# Reading the interface of a minibinder against MntR

This site poses a mixed chemical problem: leucine, methionine and phenylalanine side chains offer an oily surface, while nearby arginines and lysines carry positive charge. A binder has to bury the first while accommodating the second. The target is the transcriptional regulator MntR from Desulfurobacteriaceae, and the binder is a helical protein of 64 residues.

Target sequence: MTNEKLAPRLEDYLETIYLLEKKNGVARVKEIANERSVKMPTVTDVLRRLSERGYILYEPYGYVRTTEKGREYAENLYKKHEVLKDFMKTVLQLPPEIAEKEGCLMEHHLSKETVRKIQKLVDFFREKGLSEEFKEFLWKG

Starting binder: MSSSYDGLSDEDKALIELIADILKELARAIRRVIIAEKQSGLSDEEQEELMAILDEIDKAEDKQ

Here is the predicted structure of the unmutated complex.
Amino acid sequence: MTNEKLAPRLEDYLETIYLLEKKNGVARVKEIANERSVKMPTVTDVLRRLSERGYILYEPYGYVRTTEKGREYAENLYKKHEVLKDFMKTVLQLPPEIAEKEGCLMEHHLSKETVRKIQKLVDFFREKGLSEEFKEFLWKG
Amino acid sequence: MSSSYDGLSDEDKALIELIADILKELARAIRRVIIAEKQSGLSDEEQEELMAILDEIDKAEDKQ
């Protein structure tokens, strides 16, 4: 149904809202601002735009929830996030904090089909034990 | 035996093709990260339009 593609900045906020909602039952404007390291007026502007496009419900007292459309979008984005983080860690042997940062930057720009291929490569590395062998190669070289 | 690639098993060739496909798409994603950073003054709508244009260019390249 939704073939709309949000700007990366909006995707970051929507994913943040989704994860806070999963963690706490609801997201709050102050929590979103803290998580994104921005001031609350910036968050309020983003929330208005996401609400107008049907991705979130902006409720009284600064509470925010995803709509079904918003949750589906964020779930797909989160799946990409997790696969890319796993790829950065398992195949590229990057430290978790770098894998998280670089994965977050790239997740906005990869198709679901590409991410599926990346997942296949990650699975292959694990199945064949290549992660440990590749780590030893990097250490020796 | 032939060159290093032509001498590989079908399974090894498939793996190399998978990795090559992934690397191509990662390079495209990195380009978009760089463009988004350089164009941070664009509105969210303008960024969406730019990314849609880049997507169409990539689709055209894949059909060659």

All structures and binding outcomes here come from computation, and none has been measured. Each mutant is made from the running best and compared with it, beginning with the starting binder.

## D21E + Q47H + E48M

Does D21E + Q47H + E48M compromise binding?

Prediction: Yes, severely. In the starting binder, Asp21 on helix 1 forms a salt bridge with target Lys117. On helix 2, Gln47 grazes target Ala7, while Glu48 pairs with target Arg53 and hydrogen-bonds to the Ala7 backbone. Methionine can replace neither polar interaction, a plausible cost, but the mutant cannot be placed reliably and the three effects are inseparable.

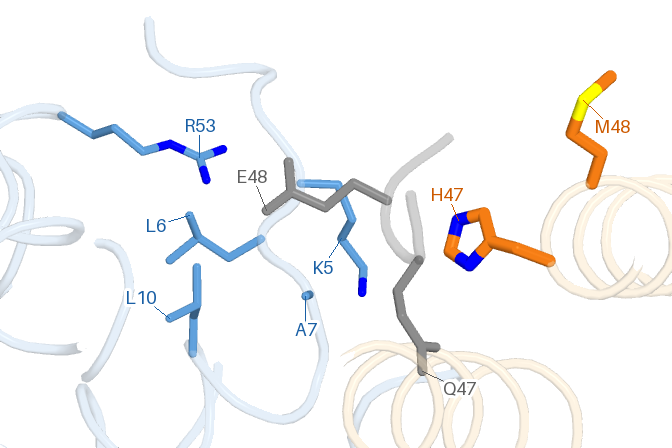
E48M and Q47H are overlaid on the earlier pose near target Leu6, Ala7 and Arg53, with old side chains gray, new ones orange and target residues blue. Here and below, any dashes link polar atoms that lie close in one sampled model; the text counts only contacts that most of the models share.

## L15Y + I22W + L26Y + R32N

Would you expect L15Y + I22W + L26Y + R32N to destabilise the complex?

Prediction: Yes, it is likely much less stable. Along helix 1, Leu15 meets target Phe124, and Arg32 meets target His109. Between them, Ile22 rests against the target's Lys117, Ile118 and Leu121, and Leu26 against its Phe87, Met106 and Leu110. Large rings may overcrowd these central positions, though no dependable pose emerges to show it.

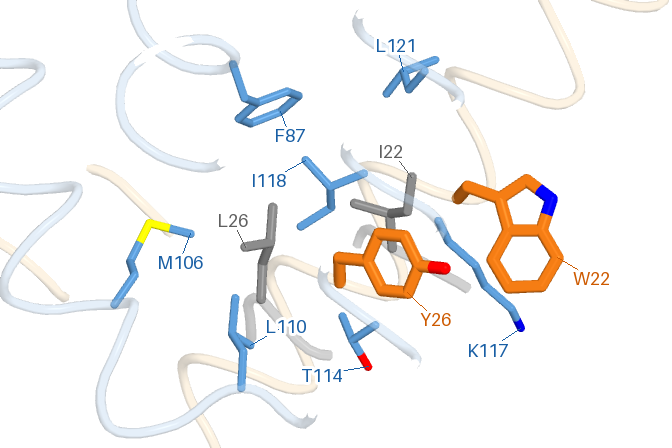
L26Y and I22W appear with target Phe87, Met106, Leu110, Ile118 and Leu121.

## I19V + E25P + A29R + D44E

Is I19V + E25P + A29R + D44E bad news for binding?

Prediction: Yes, very bad news. Binder Ile19 normally touches target Leu121, Glu25 touches Thr114, and Ala29 sits against His109 and Leu110. On helix 2, Asp44 bridges target Arg9 and Arg49. Proline can disrupt a helix, and arginine needs far more room than alanine. Either could contribute, but the mutant's placement is too uncertain to tell.

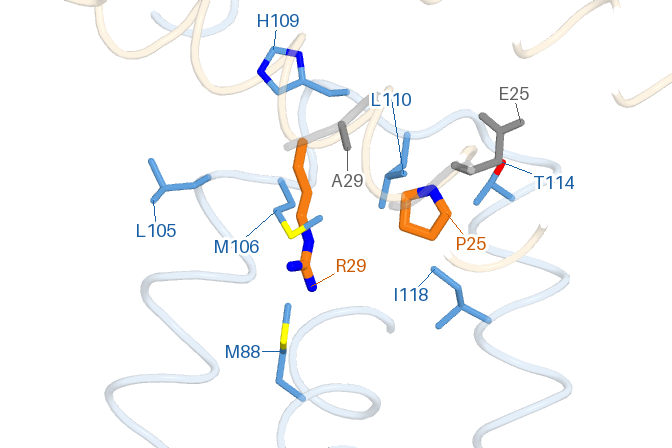
A29R and E25P are superimposed on the earlier pose beside target His109, Leu110 and Thr114.

## I30V + D44E + E48I

Does I30V + D44E + E48I compromise binding relative to the running best?

Prediction: Yes, heavily, and no trustworthy pose remains. Valine shortens binder Ile30, which lies against target Met106. Meanwhile, the acid at position 44 grows longer and the one at 48 disappears. Disturbing both partners of the target's arginine cluster is a possible explanation.

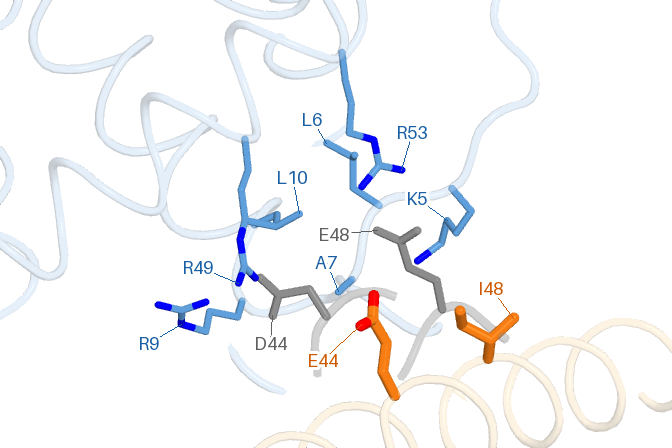
D44E and E48I are laid onto the earlier pose among target Ala7, Arg9, Arg49 and Arg53.

## L15Y + E25Q + A29F + R32V

Would you expect L15Y + E25Q + A29F + R32V to destabilise the complex?

Prediction: Yes, probably by a wide margin. These helix 1 positions face the target's Phe124, Thr114, His109 and Leu110. The mutant has no convincing placement. Phenylalanine, like arginine earlier, may be too bulky at binder position 29, although neither is tested alone.

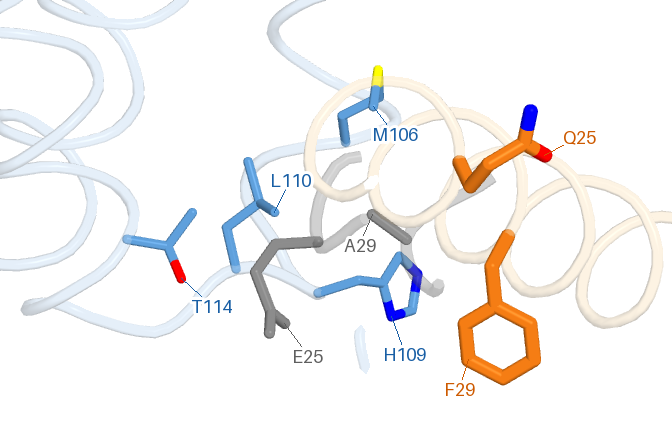
A29F and E25Q are set on the earlier pose near target Met106, His109, Leu110 and Thr114.

## E48Y

May I ask whether E48Y is bad news for binding?

Prediction: Yes, very bad news. This single mutation leaves the binding arrangement unresolved. Binder Glu48 fits against target Leu6 and Ala7, accepting a backbone hydrogen bond and pairing with Arg53. Tyrosine is neutral and bulky, so lost charge and poor fit probably both count.

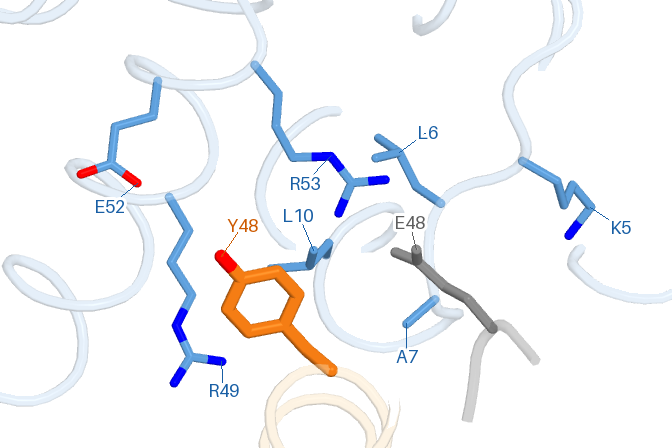
E48Y is overlaid on the earlier pose beside target Leu6, Ala7 and Arg53.

## V33I + Q39L + M51L

Does V33I + Q39L + M51L compromise binding?

Prediction: No, it is an improvement. On helix 1, Val33 reaches only target Leu105, whereas isoleucine adds Met106 and His109. On helix 2, Leu51 keeps methionine's contact with target His109 and adds Pro8. Binder loop position 39 makes no lasting contact either way. Fuller hydrophobic packing may explain the gain, but the credit belongs to the set. All three mutations enter the running best.

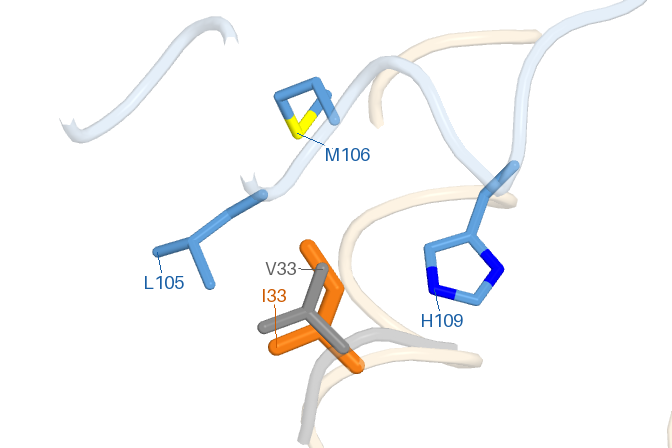
V33I is shown with target Leu105, Met106 and His109.

## L18Q + D44G + E45M + E48A

Would you expect L18Q + D44G + E45M + E48A to destabilise the complex?

Prediction: Yes, it is likely greatly destabilised. In the running best, Leu18 lies against target Lys117 and Leu121, and Glu45 joins Asp44 in pairing with target Arg49. The mutant, which cannot be positioned with confidence, loses both these acids and Glu48. That presumably leaves the target's arginines without partners.

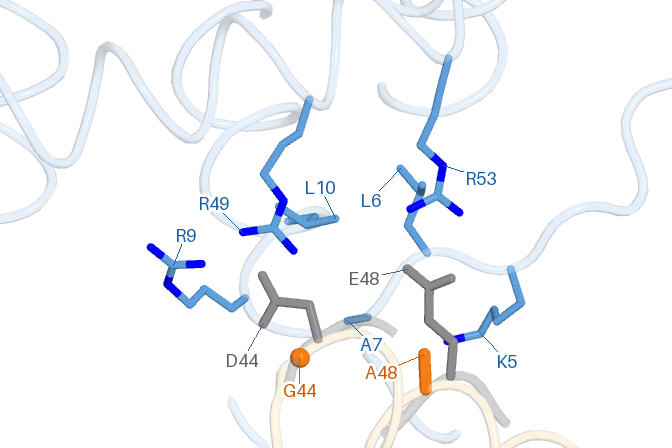
E48A and D44G are mapped onto the earlier pose near target Arg9, Arg49 and Arg53.

## I16A + L18F + A27G + K63A

Is I16A + L18F + A27G + K63A bad news for binding?

Prediction: No, it is good news. Binder Phe18 keeps leucine's contact with target Lys117 but gives up Leu121, and binder Leu15 loses target Phe124. Positions 16 and 27 on helix 1 and 63 on helix 2 have no persistent target contact before or after. The contacts do not explain the gain. All four mutations are carried forward.

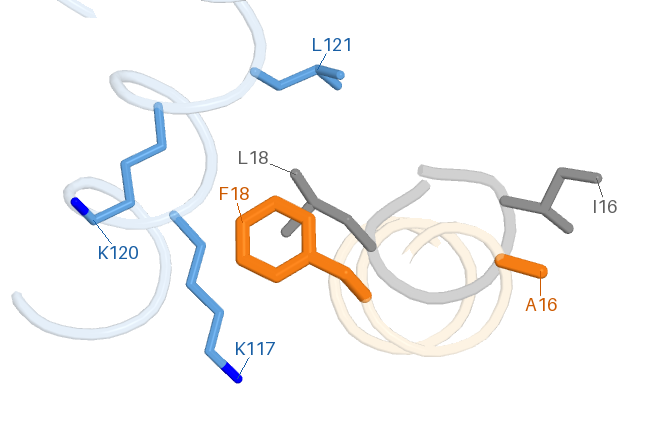
L18F and I16A are drawn with target Lys117, Lys120 and Leu121.

## E25Q

Does E25Q compromise binding relative to the running best?

Prediction: No, it roughly matches it. Glutamine rests against target Thr114 just as glutamate does. The two are similar in shape, and binder Glu25 has no salt bridge to lose, so its charge appears dispensable. The running best keeps Glu25.

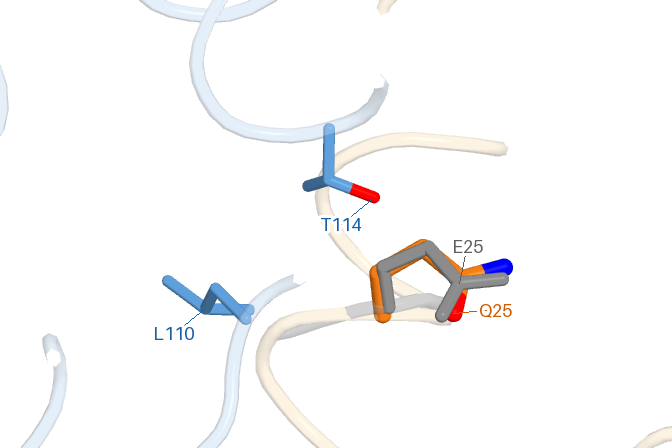
E25Q is shown beside target Leu110 and Thr114.

## F18L + D21S + D44E

Would you expect F18L + D21S + D44E to destabilise the complex?

Prediction: Yes, it is likely less stable. Binder Leu18 and Ile19 regain target Leu121, and Leu15 regains Phe124. However, Ser21 offers only a hydrogen bond to target Lys117, replacing a salt bridge. Glu44 still bridges target Arg9 and Arg49 but no longer nestles against the latter. The restored hydrophobic contacts do not rescue this combination, and no single mutation can be blamed.

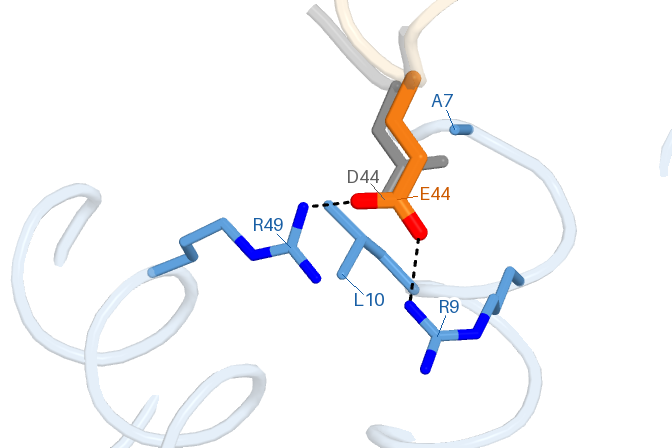
D44E appears among target Ala7, Arg9, Leu10 and Arg49.

## E48I

May I ask whether E48I is bad news for binding?

Prediction: Yes, it is bad news. Binder Ile48 touches target Lys5 and Ala7, but the Leu6 contact, the backbone hydrogen bond and the Arg53 salt bridge all vanish. Hydrocarbon contact seems a poor substitute for the carboxylate, consistent with every other replacement tried here.

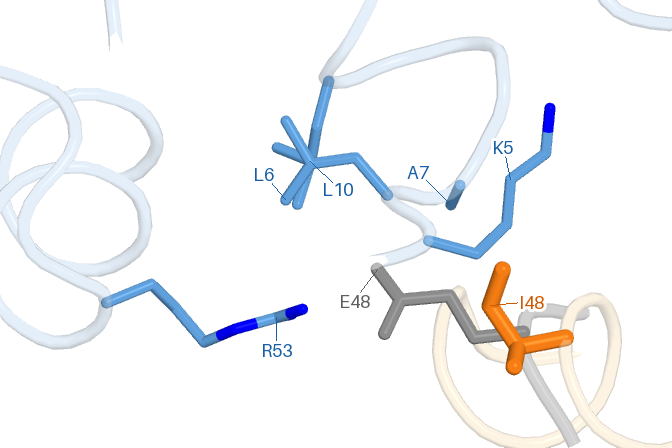
E48I is drawn with target Lys5, Leu6, Ala7 and Arg53.

## I19T + I22V + L26A

Does I19T + I22V + L26A compromise binding?

Prediction: Yes, drastically, with no reliable pose. Binder Ile19 has no stable target contact in the running best, but Ile22 and Leu26 cover the oily surface around target Phe87, Leu110 and Ile118. Shrinking both probably leaves that surface poorly filled.

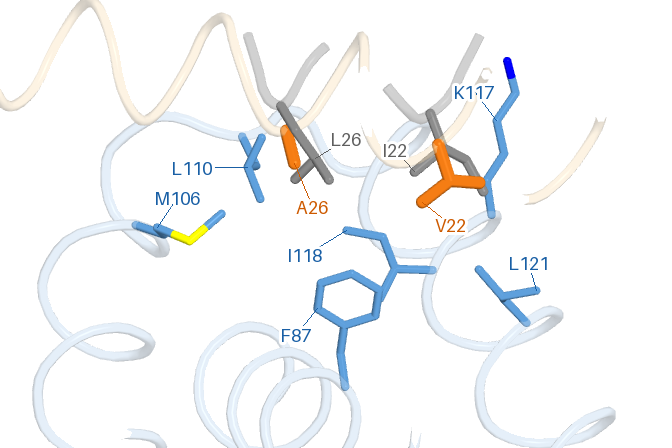
I22V and L26A are shown with target Phe87, Met106, Leu110, Ile118 and Leu121.

## D21Q + L26M + D44E + E45I

Would you expect D21Q + L26M + D44E + E45I to destabilise the complex?

Prediction: Yes, probably severely. Binder positions 21 and 45 lose the charges that pair with target Lys117 and Arg49. Flexible methionine replaces branched Leu26 beside target Phe87, and the acid at binder position 44 lengthens. With the mutant's placement uncertain, these possible costs cannot be separated.

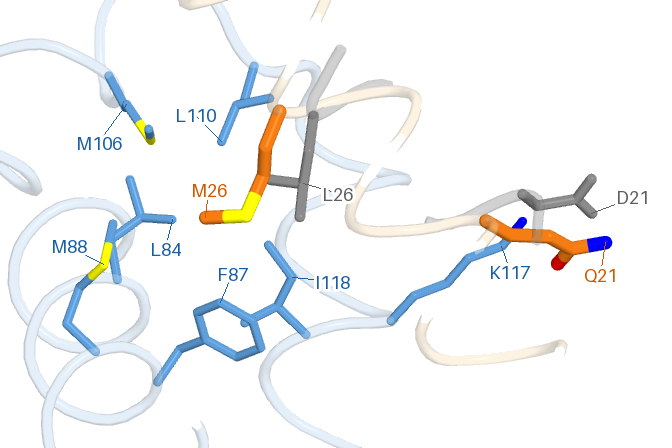
L26M and D21Q appear with target Phe87, Met106, Leu110 and Lys117.

## D44S

Is D44S bad news for binding?

Prediction: Yes, very bad news. Binder Asp44 bridges target Arg9 and Arg49 while touching Ala7 and Leu10. Serine manages only a hydrogen bond to Arg49. Elsewhere, binder Ser3, Tyr5 and Leu8 pick up target Glu136, Phe137 and Glu133, respectively, without making up the loss. A negative charge between the two arginines therefore appears important.

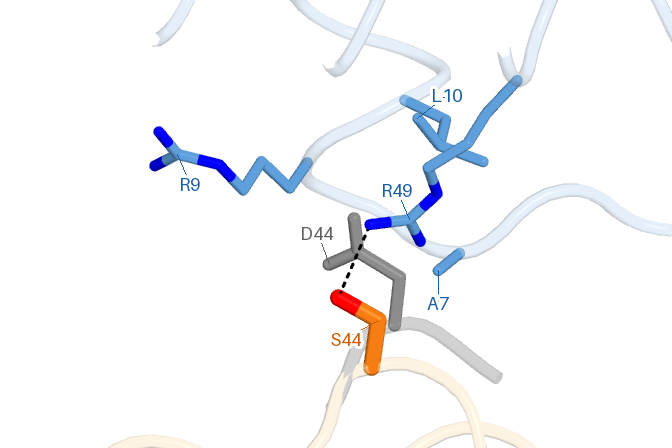
D44S is shown among target Ala7, Arg9, Leu10 and Arg49.

## Q47M

Does Q47M compromise binding relative to the running best?

Prediction: No, it improves on it. Gln47, on binder helix 2, only brushes target Pro8, while methionine brushes both Ala7 and Pro8. A nonpolar side chain may suit these nonpolar neighbours, though such faint contacts hardly explain the gain. Met47 joins the running best.

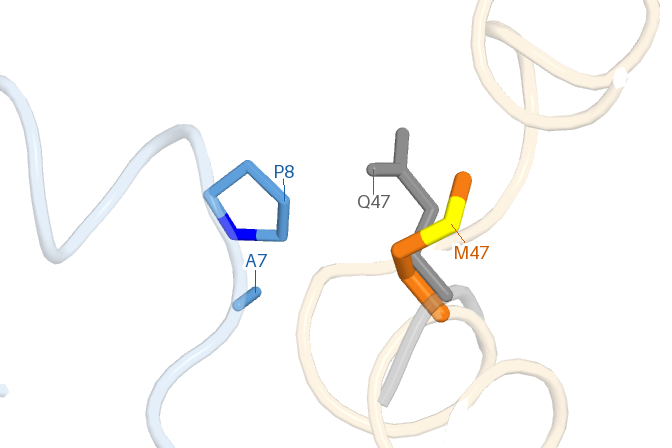
Q47M is drawn beside target Ala7 and Pro8.

## I22Y

Would you expect I22Y to destabilise the complex?

Prediction: Yes, it is likely far less stable, and no credible pose is found. Binder Ile22 fits against target Ile118, Leu121 and Lys117. Tyrosine's long ring and polar tip probably fit this space badly. The earlier mutants containing tryptophan or valine here also fare poorly, suggesting a narrow size preference.

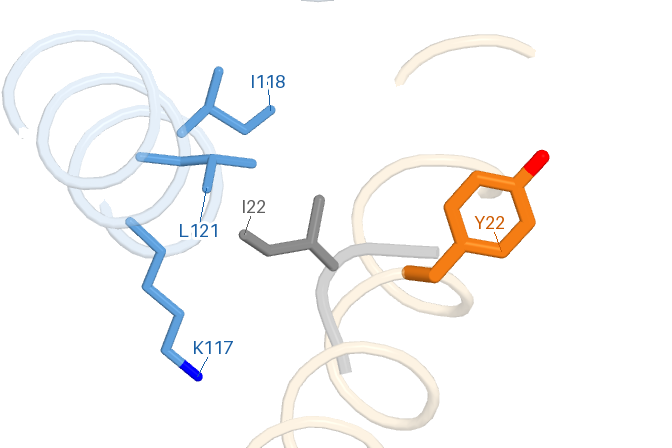
I22Y is superimposed on the earlier pose near target Lys117, Ile118 and Leu121.

## What this target wants from a binder

The overall best design carries I16A + L18F + A27G + V33I + Q39L + Q47M + M51L + K63A. It is predicted to bind far better than the starting binder, and its interface is modelled with confidence.

Final binder: MSSSYDGLSDEDKALAEFIADILKELGRAIRRIIIAEKLSGLSDEEMEELLAILDEIDKAEDAQ

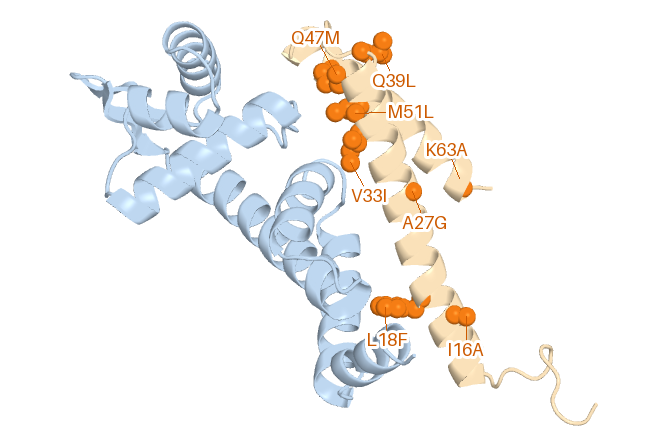
The whole final complex shows the target in pale blue and the binder in pale orange, with side chains that differ from the start as orange spheres.

On binder helix 1, the predictions favor medium-sized hydrophobic side chains at the centre: Ile22 against target Ile118 and Leu121, and Leu26 against target Phe87, Met106 and Leu110. Small Ala29, Ile30 and Ile33 continue this surface toward target Leu105 and His109. Binder Phe18 and Asp21 meet target Lys117, while position 25 accepts glutamate or glutamine.

On helix 2, they favor two acids: Asp44 between target Arg9 and Arg49, and Glu48 facing target Arg53 and the Ala7 backbone. Nonpolar Met47 and Leu51 sit near target Pro8. Support for Phe18, Ile33 and Leu51 comes only from combined mutations.

The clearest predicted penalties come from removing either of those two acids or putting tyrosine at binder position 22. Combined mutants also argue, less directly, against resizing Leu26, enlarging Ala29, neutralising Asp21 or placing proline within helix 1.